# Sequential mutation of a 76-residue minibinder against a bacterial cupin

The target was a cupin from Bacteria, and the sequence used may be one domain of a longer protein.

Target sequence: MRANLFADIPGVLAEERFDTLVEGSAFRLERIVSTGQATPPGEWLVQSRAEWVAVLAGSAAVRFEDERDESELRPGDWLYIAANRRHRVEWTDVERPTVWLALHFDAADATP

Starting binder, the first reference: QNFRFLYDPKLSPEETAERIAEALEGNVSEGQRGHLLKLLRKKASEPKWKRIIELLLERFKNDPEKRAIMEEVKAQ

A model of the two together, with the target as the first chain:
Amino acid sequence: MRANLFADIPGVLAEERFDTLVEGSAFRLERIVSTGQATPPGEWLVQSRAEWVAVLAGSAAVRFEDERDESELRPGDWLYIAANRRHRVEWTDVERPTVWLALHFDAADATP
Amino acid sequence: QNFRFLYDPKLSPEETAERIAEALEGNVSEGQRGHLLKLLRKKASEPKWKRIIELLLERFKNDPEKRAIMEEVKAQ
Repeated sequence: MRANLFADIPGVLAEERFDTLVEGSAFRLERIVSTGQATPPGEWLVQSRAEWVAVLAGSAAVRFEDERDESELRPGDWLYIAANRRHRVEWTDVERPTVWLALHFDAADATP
Repeated sequence: QNFRFLYDPKLSPEETAERIAEALEGNVSEGQRGHLLKLLRKKASEPKWKRIIELLLERFKNDPEKRAIMEEVKAQ
């Protein structure tokens, strides 16, 4: 059965929506929908798995603790987030939903 | 810290201005503050938003830093 990453996108959410698409012992592929949510001030995200994440619709900004400037993501842009690299979502688009495709994986030898 | 309220048709200009003031006075990151100001500059020429900006200028009449920020937004 086919599925579409843009199907059933809520226009407004209290919290981001996370939908697991495929998962194995070493990875998880998920769709994320944001409608203006951002990482709370003073908080940083850190994960033991590496993440490859693309913005498919909307827009967002991601900031790495070890970089001066944030990375703005438009549809088609992607980031690789190394395991244990501290980052935060500074903002997500408030005019339209942001749809992300995120792959989390065990990354001993992974590089972009 | 979610700025979606800027597009809530149920909020009056007065309610919207107070929510913006609370955000600017509250705990927001540099990136979040920059995003909010960018959104305000984008809308500054629209009649509803001219009213909101004037309300913010009055709200910050005794806060020179925030008043200066709102004057810059108005001038964009």

All structures and outcomes below are computational predictions of binding; none was measured in an assay.

## 1. L39F

Leu39 sits on the binder's second helix, where it packed against the target's Val94. The mutation replaced it with phenylalanine. The mutant was predicted to bind more weakly, and the starting design remained the reference. The model gave no reliable placement for Phe39, so its contacts cannot be read. One possible reason is that phenylalanine adds bulk but no polar group that could serve the acidic Glu95 next to Val94.

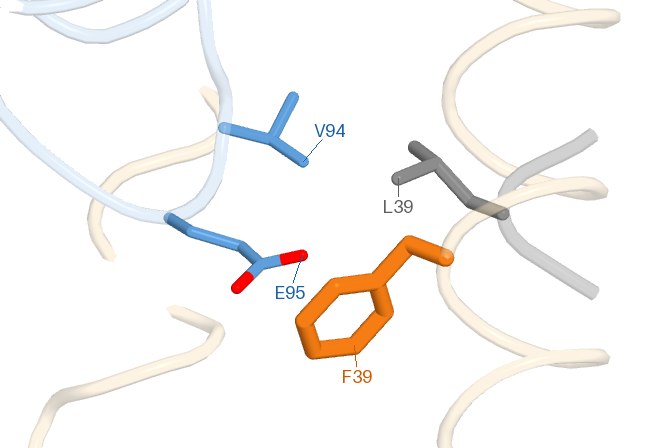
Close-up of L39F, with the old side chain in gray, the new one in orange and the target's Val94 and Glu95 in blue. Throughout, dashed lines are the polar contacts of just the one model drawn; the text counts only contacts that most of the models share.

## 2. S29Y/L39M/K42F

This mutant changed three binder residues. Ser29, in a loop, hydrogen-bonded to the target's Glu90; Leu39 packed on Val94; and Lys42, also on helix 2, formed a salt bridge with Glu95. The mutant was much less likely to bind, by the model, and was not carried forward. None of the three new side chains was placed with confidence. K42F removed a positive charge that had been paired with an acid, which may have contributed, but the three effects cannot be separated.

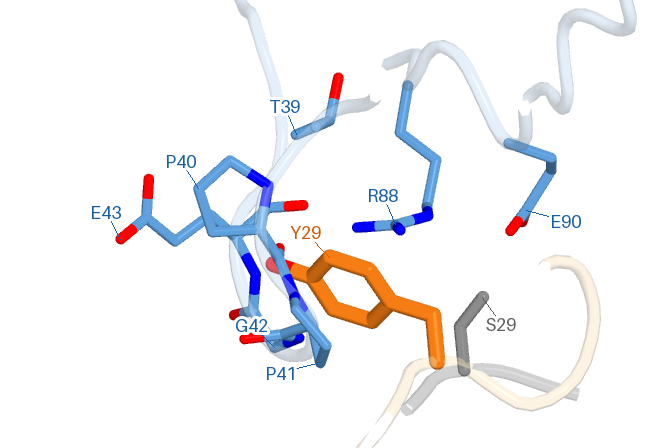
Close-up of S29Y, laid onto the earlier design's pose, with target residues Thr39, Pro40, Pro41, Gly42, Glu43, Arg88 and Glu90.

## 3. S29T

Here Ser29 was changed alone, to threonine, starting again from a side chain hydrogen-bonded to the target's Glu90. The mutant was predicted to bind more tightly and became the new reference. Thr29 kept the hydrogen bond to Glu90 and also packed on Pro41, while the binder's Arg4 lost its packing on Val12 and Thr35. The likely gain is threonine's extra methyl group, which adds a small nonpolar surface without giving up the hydroxyl.

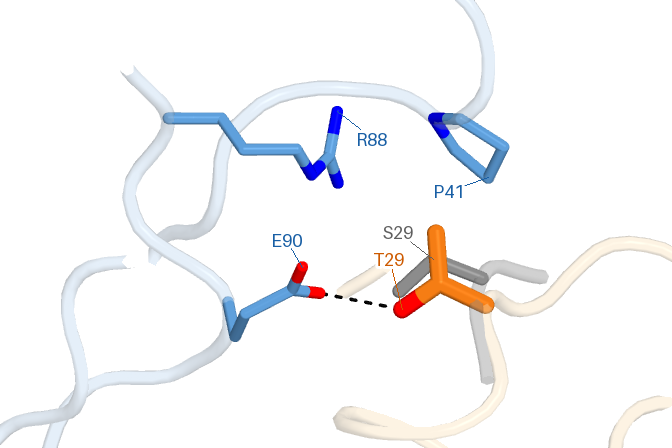
Close-up of S29T, with target residues Pro41, Arg88 and Glu90.

## 4. E72D

The binder's own Glu72, on its fourth helix, had no steady contact with the target. Changing it to aspartate left predicted binding essentially unchanged, and the reference stayed as it was. Asp72 made no steady contact either. A like-for-like swap of one acid for a slightly shorter one, away from the interface, would be expected to matter little.

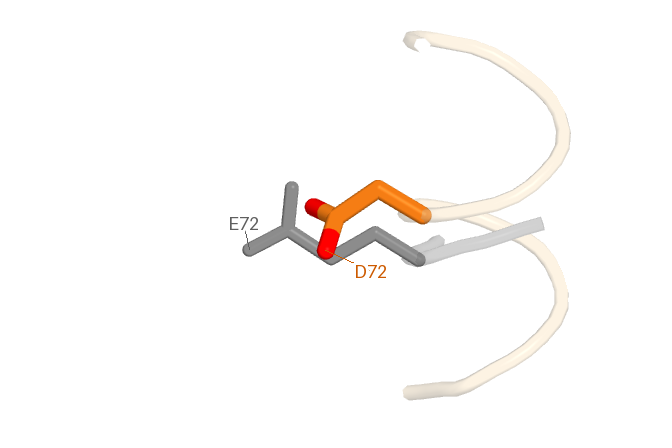
Close-up of E72D, with no target residue close enough to be drawn.

## 5. R4S/K38L/L39I

Three binder residues changed together. Arg4, in the N-terminal loop, made only slight contact with the target's Gly11, Val12, Thr35 and Val94. Lys38, on helix 2, formed a salt bridge with the target's Glu72, and Leu39 packed on Val94. The mutant was predicted to bind far more weakly, so the reference was kept. The model was unsure where any of the replacements would sit. Two positive charges were lost beside a target surface that includes acids, a plausible cost, though the mutant does not show which mutation mattered.

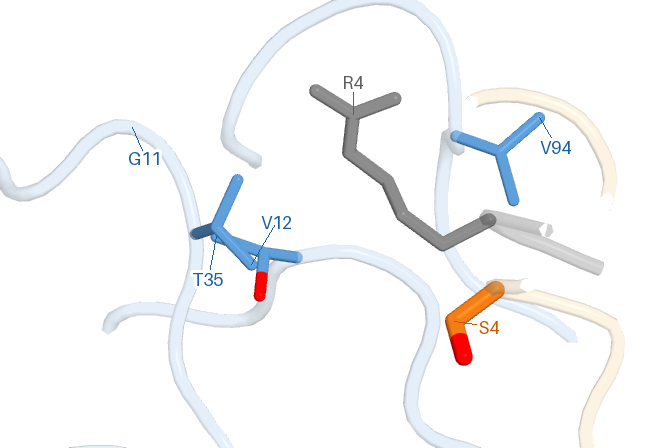
Close-up of R4S, laid onto the earlier design's pose, with target residues Gly11, Val12, Thr35 and Val94.

## 6. H35Y

His35, on helix 2, packed on the target's Trp91. It was replaced with tyrosine. By the model, this mutant was more likely to bind, and it became the reference. Tyr35 packed on both Trp91 and Val94, and its side chain hydrogen-bonded to the backbone of Val94. Tyrosine probably suited the site because it joins a larger aromatic surface to a polar hydroxyl.

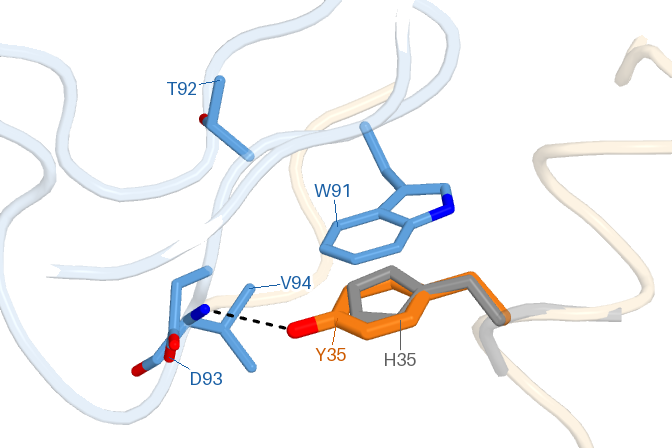
Close-up of H35Y, with target residues Trp91, Thr92, Asp93 and Val94.

## 7. Q1Y

Gln1, at the start of the binder's N-terminal loop, only grazed the target's Gly36, Ala38 and Pro41. With tyrosine in its place, predicted binding was about the same, and the reference did not change. Tyr1 packed on Ala38 and paired with it backbone to backbone. Nearby, Phe3 gained a backbone pairing with Gly36 and packing on Trp91, and Asn2 moved from Gly36 to Gln37, but Asn27 lost its packing on Pro41. The gains and losses may have roughly cancelled.

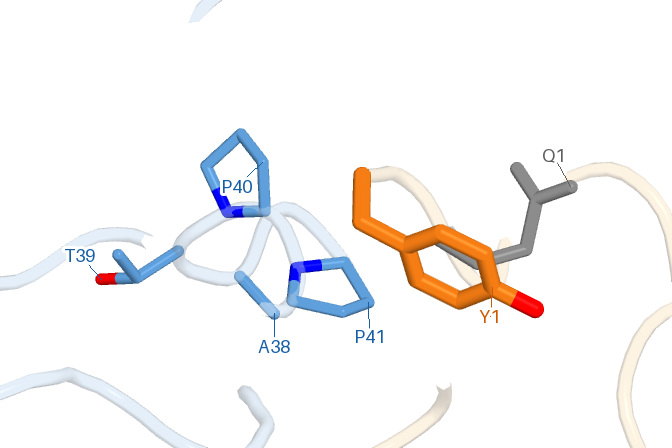
Close-up of Q1Y, with target residues Ala38, Thr39, Pro40 and Pro41.

## 8. K38Y

Lys38 was replaced with tyrosine, this time alone; the lysine had formed a salt bridge with the target's Glu72. The mutant was predicted to bind more weakly and was set aside. Tyr38 had no steady contact with the target. The simplest explanation is the loss of a positive charge facing an acid, which an uncharged ring cannot replace.

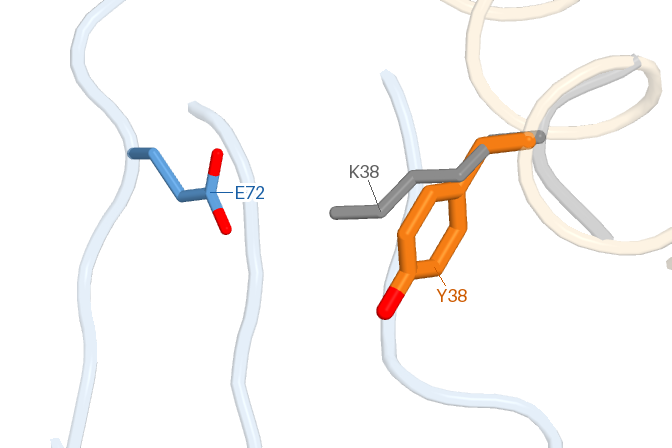
Close-up of K38Y, with target residue Glu72.

## 9. I20V/V28M/L39Y

Of these three binder residues, Ile20, on helix 1, had no steady target contact, Val28, in a loop, lightly touched Pro41, and Leu39 packed on Val94. The mutant was predicted to bind more tightly, and all three mutations passed into the new reference. Val20 and Met28 behaved like the residues they replaced. Tyr39 packed on Val94 and Glu95 and hydrogen-bonded to Glu95. Backbone pairings also appeared between Gln1 and Ala38 and between Phe3 and Gly36, and Asn2 shifted from Gly36 to Gln37, while Lys38 lost its salt bridge with the target's Glu72. Tyrosine's hydroxyl, absent from phenylalanine, is a likely contributor, but L39Y was not tested alone.

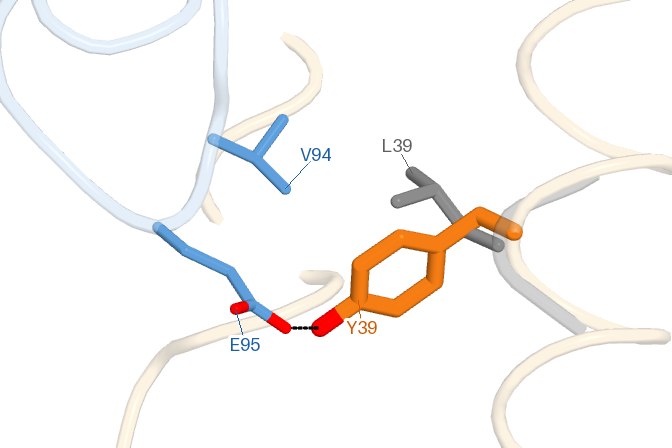
Close-up of L39Y, with target residues Val94 and Glu95.

## 10. Y7K

Tyr7, in the N-terminal loop, packed on the target's Val94 and Glu95. Lysine was put in its place. The mutant was less likely to bind, by the model, and the reference stood. Lys7 still packed on both residues and even formed a salt bridge with Glu95, while Asn27 lost its packing on Pro41. The added charge pairing apparently did not make up for the lost aromatic ring.

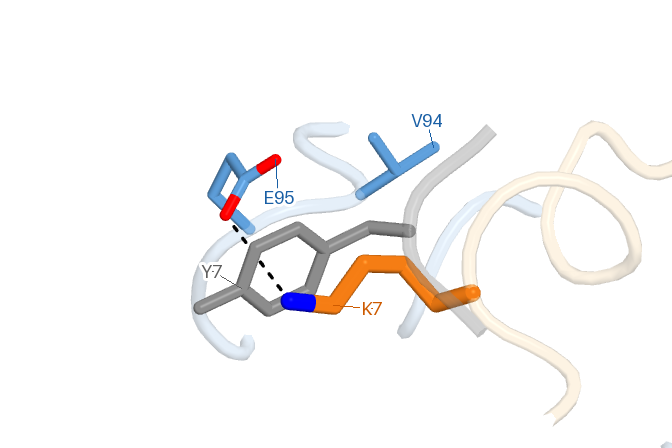
Close-up of Y7K, with target residues Val94 and Glu95.

## 11. F3N

Phe3, in the same loop, packed on the target's Ala38 and paired backbone to backbone with Gly36. It was changed to asparagine. Predicted binding was weaker, and the mutation was not kept. Asn3 held no steady contact. Gln1, Asn2 and Arg4 lost contacts with Ala38, Gln37 and Val12 respectively, whereas Phe5, Leu6 and Tyr7 gained some with Val94 or Thr35. A small polar side chain probably could not replace phenylalanine's nonpolar packing.

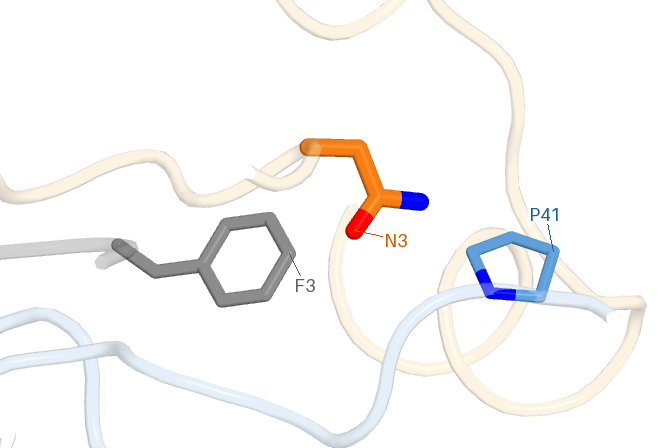
Close-up of F3N, with the old binder laid onto the new pose and target residue Pro41.

## 12. Y7R

Tyr7 was mutated again, now to arginine, from the same packing on the target's Val94 and Glu95. The mutant was predicted to bind more weakly than the reference, which was retained. Arg7 packed on the same two residues, and Asn27 again lost Pro41. As with lysine, a positive charge near Glu95 seemed a poor exchange for the aromatic ring.

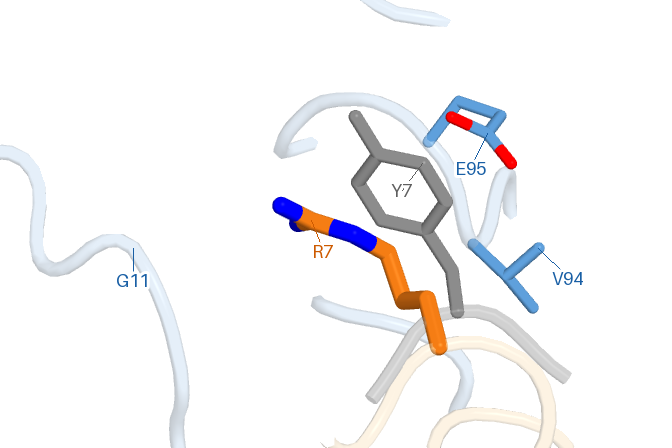
Close-up of Y7R, with target residues Gly11, Val94 and Glu95.

## 13. N2W/Y7K/N27I

Three loop residues of the binder changed. Asn2 packed on the target's Gln37, Tyr7 on Val94 and Glu95, and Asn27 on Pro41. This mutant was predicted to bind far more weakly, leaving the reference in place. Trp2 and Ile27 both packed on Pro41, Lys7 packed on Glu95 and its side chain hydrogen-bonded to that residue's backbone, and Arg4 gained a hydrogen bond to the backbone of Leu13. The backbone pairings of Gln1 with Ala38 and Phe3 with Gly36 disappeared. Bulky Trp2 may have disturbed that stretch, but the mutations came together.

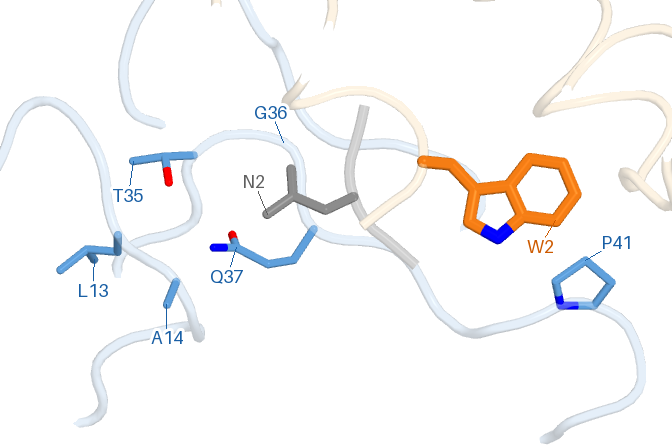
Close-up of N2W, with target residues Leu13, Ala14, Thr35, Gly36, Gln37 and Pro41.

## 14. Q32K

Gln32, on helix 2, packed on the target's Glu90, and its side chain hydrogen-bonded to the backbones of Thr39 and Glu90. It was changed to lysine. The model rated the mutant much less likely to bind, and it was dropped. No dependable position emerged for Lys32. Lysine lacks glutamine's amide group, which may be what this spot needs, despite the attraction expected between lysine and Glu90.

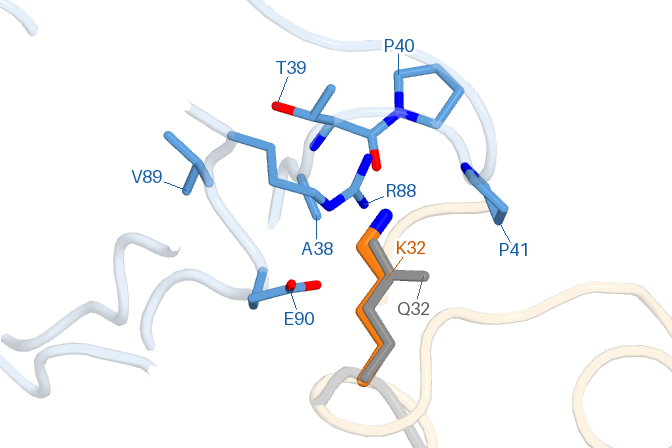
Close-up of Q32K, laid onto the earlier design's pose, with target residues Ala38, Thr39, Pro40, Pro41, Arg88, Val89 and Glu90.

## 15. Q32L

The same glutamine, with the same hydrogen bonds to the target's Thr39 and Glu90, was replaced with leucine. Predicted binding was weaker, and the reference was unchanged. Leu32 made only light contact with Glu90 and Trp91, and Thr29 lost its packing on Pro41. Asn2 gained side-chain hydrogen bonds to the backbones of Leu13 and Ala14, evidently without full compensation. A nonpolar side chain cannot supply the lost hydrogen bonds.

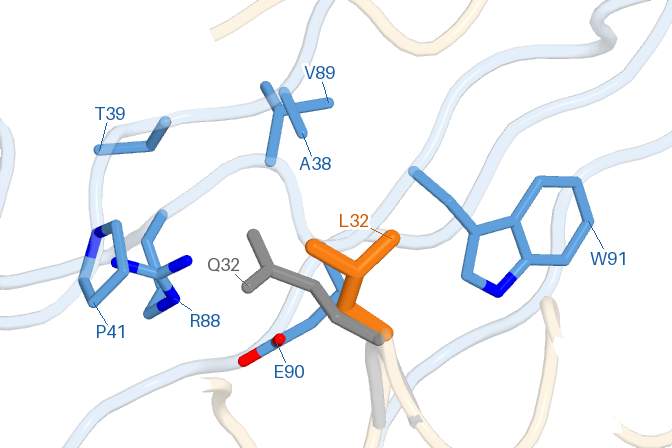
Close-up of Q32L, with target residues Ala38, Thr39, Pro41, Arg88, Val89, Glu90 and Trp91.

## 16. L6Y/G31A/K43I

In this mutant, three more binder residues changed. Leu6, in the N-terminal loop, packed on the target's Val94; Gly31, on helix 2, lay lightly against Glu70, Glu90 and Trp91; and Lys43, on the same helix, formed a salt bridge with Glu95. The mutant was predicted to bind far more weakly and was rejected. Its new side chains could not be placed reliably. Replacing Lys43 with a nonpolar residue removed a charge pairing, a possible factor, though no single mutation can be blamed.

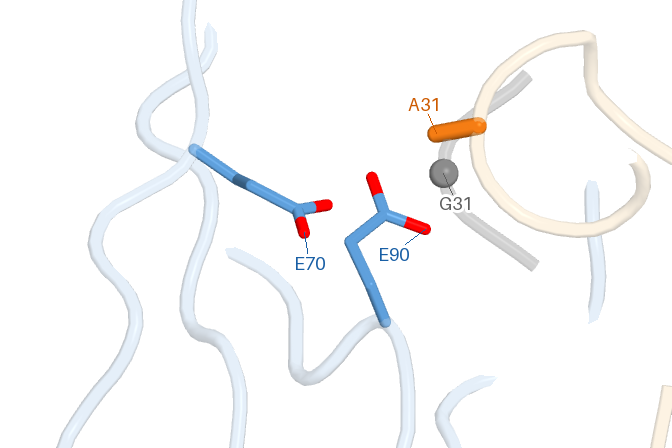
Close-up of G31A, laid onto the earlier design's pose, with target residues Glu70 and Glu90.

## 17. T29H

Thr29, which packed on the target's Pro41 and hydrogen-bonded to Glu90, was changed to histidine. By the model, the mutant was far less likely to bind, and threonine stayed. The prediction did not fix His29 in a trustworthy position. Histidine's larger ring may simply have been too big for a site that accepted serine and threonine.

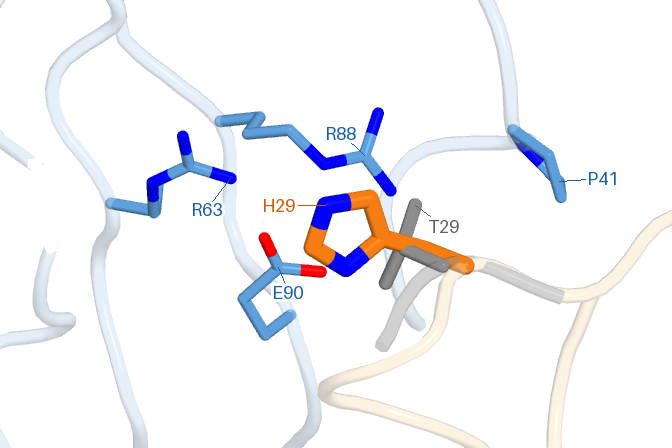
Close-up of T29H, laid onto the earlier design's pose, with target residues Pro41, Arg63, Arg88 and Glu90.

## 18. Q32V

Valine was placed at position 32, again removing the glutamine that hydrogen-bonded to the backbones of the target's Thr39 and Glu90. The mutant was predicted to bind more weakly, so glutamine was retained. Val32 only skimmed Glu90. Asn2 gained hydrogen bonds to the backbones of Leu13 and Ala14 but lost its packing on Gln37. Valine is both shorter than glutamine and unable to hydrogen-bond through its side chain, which probably explains the loss.

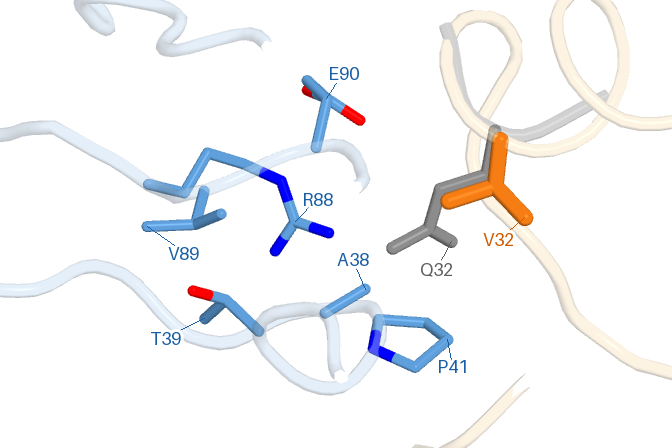
Close-up of Q32V, with target residues Ala38, Thr39, Pro41, Arg88, Val89 and Glu90.

## 19. R4Y/Y7K/T29Q

The last mutant changed Arg4, which packed on the target's Val12 and hydrogen-bonded to the backbone of Val94; Tyr7, which packed on Val94 and Glu95; and Thr29, which packed on Pro41 and hydrogen-bonded to Glu90. It was predicted to bind far more weakly, and the reference held. Tyr4 kept only the packing on Val12. Lys7 packed on Val94 and hydrogen-bonded to the backbone of Glu95, Gln29 packed on Arg88 instead of its former partners, and Asn27 lost Pro41. The lost hydrogen bonds of Arg4 and Thr29 may both have counted, but their shares are unknown.

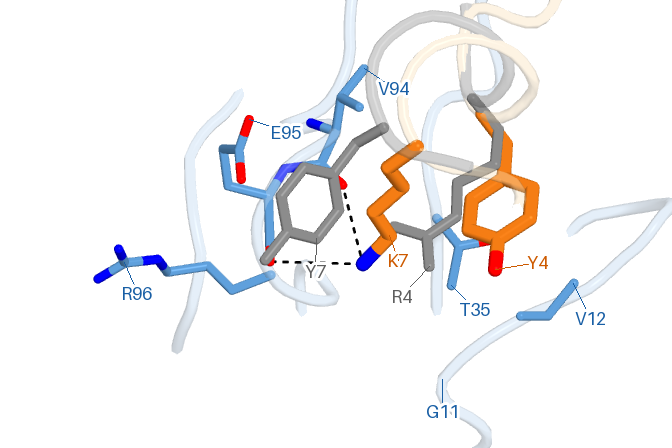
Close-up of R4Y and Y7K, with target residues Gly11, Val12, Thr35, Val94, Glu95 and Arg96.

## Final design and what this target wants

The best design was the reference set by the ninth mutant, carrying S29T, H35Y, I20V, V28M and L39Y. It was predicted to bind far more tightly than the starting design.

Final sequence: QNFRFLYDPKLSPEETAERVAEALEGNMTEGQRGYLLKYLRKKASEPKWKRIIELLLERFKNDPEKRAIMEEVKAQ

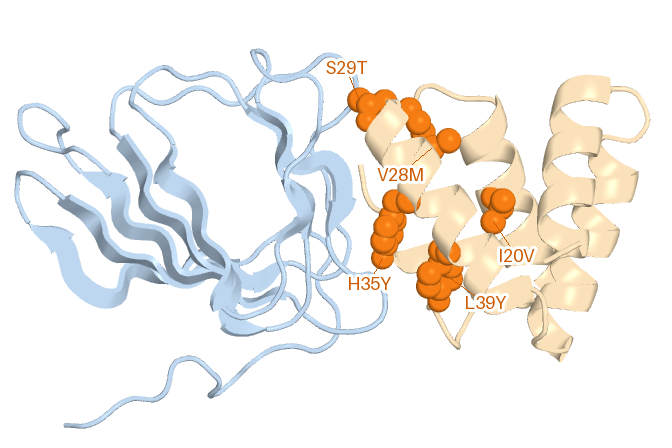
The whole final complex, with the target in pale blue, the binder in pale orange and the side chains that differ from the start as orange spheres.

The predictions favored a binder that covers the target's Val94 and Glu95 with aromatic side chains that also carry a hydroxyl. Tyr35 was supported on its own. Tyr39 came with two other mutations, so its share is less certain, but phenylalanine there did worse. Tyr7 should stay aromatic: lysine and arginine each weakened predicted binding despite the nearby acid.

Facing Glu90 and Pro41, position 29 favored a small side chain with a hydroxyl, threonine over serine; histidine was strongly disfavored, and tyrosine and glutamine appeared only in poor combinations. Position 32 favored glutamine, since lysine, leucine and valine all did worse. Phe3 should remain large and nonpolar, at least in preference to asparagine.

Positive charge is best judged by position. Lys43 pairs with Glu95 in the final design, and Arg4 reaches the backbone of Val94, but both were tested only in combinations. Lys38 did better than tyrosine when it bridged the target's Glu72, yet the final design lacks that bridge, so it does not appear essential. The main things to avoid are bulk at position 29, loss of the amide at position 32, and trading Tyr7 for a charge.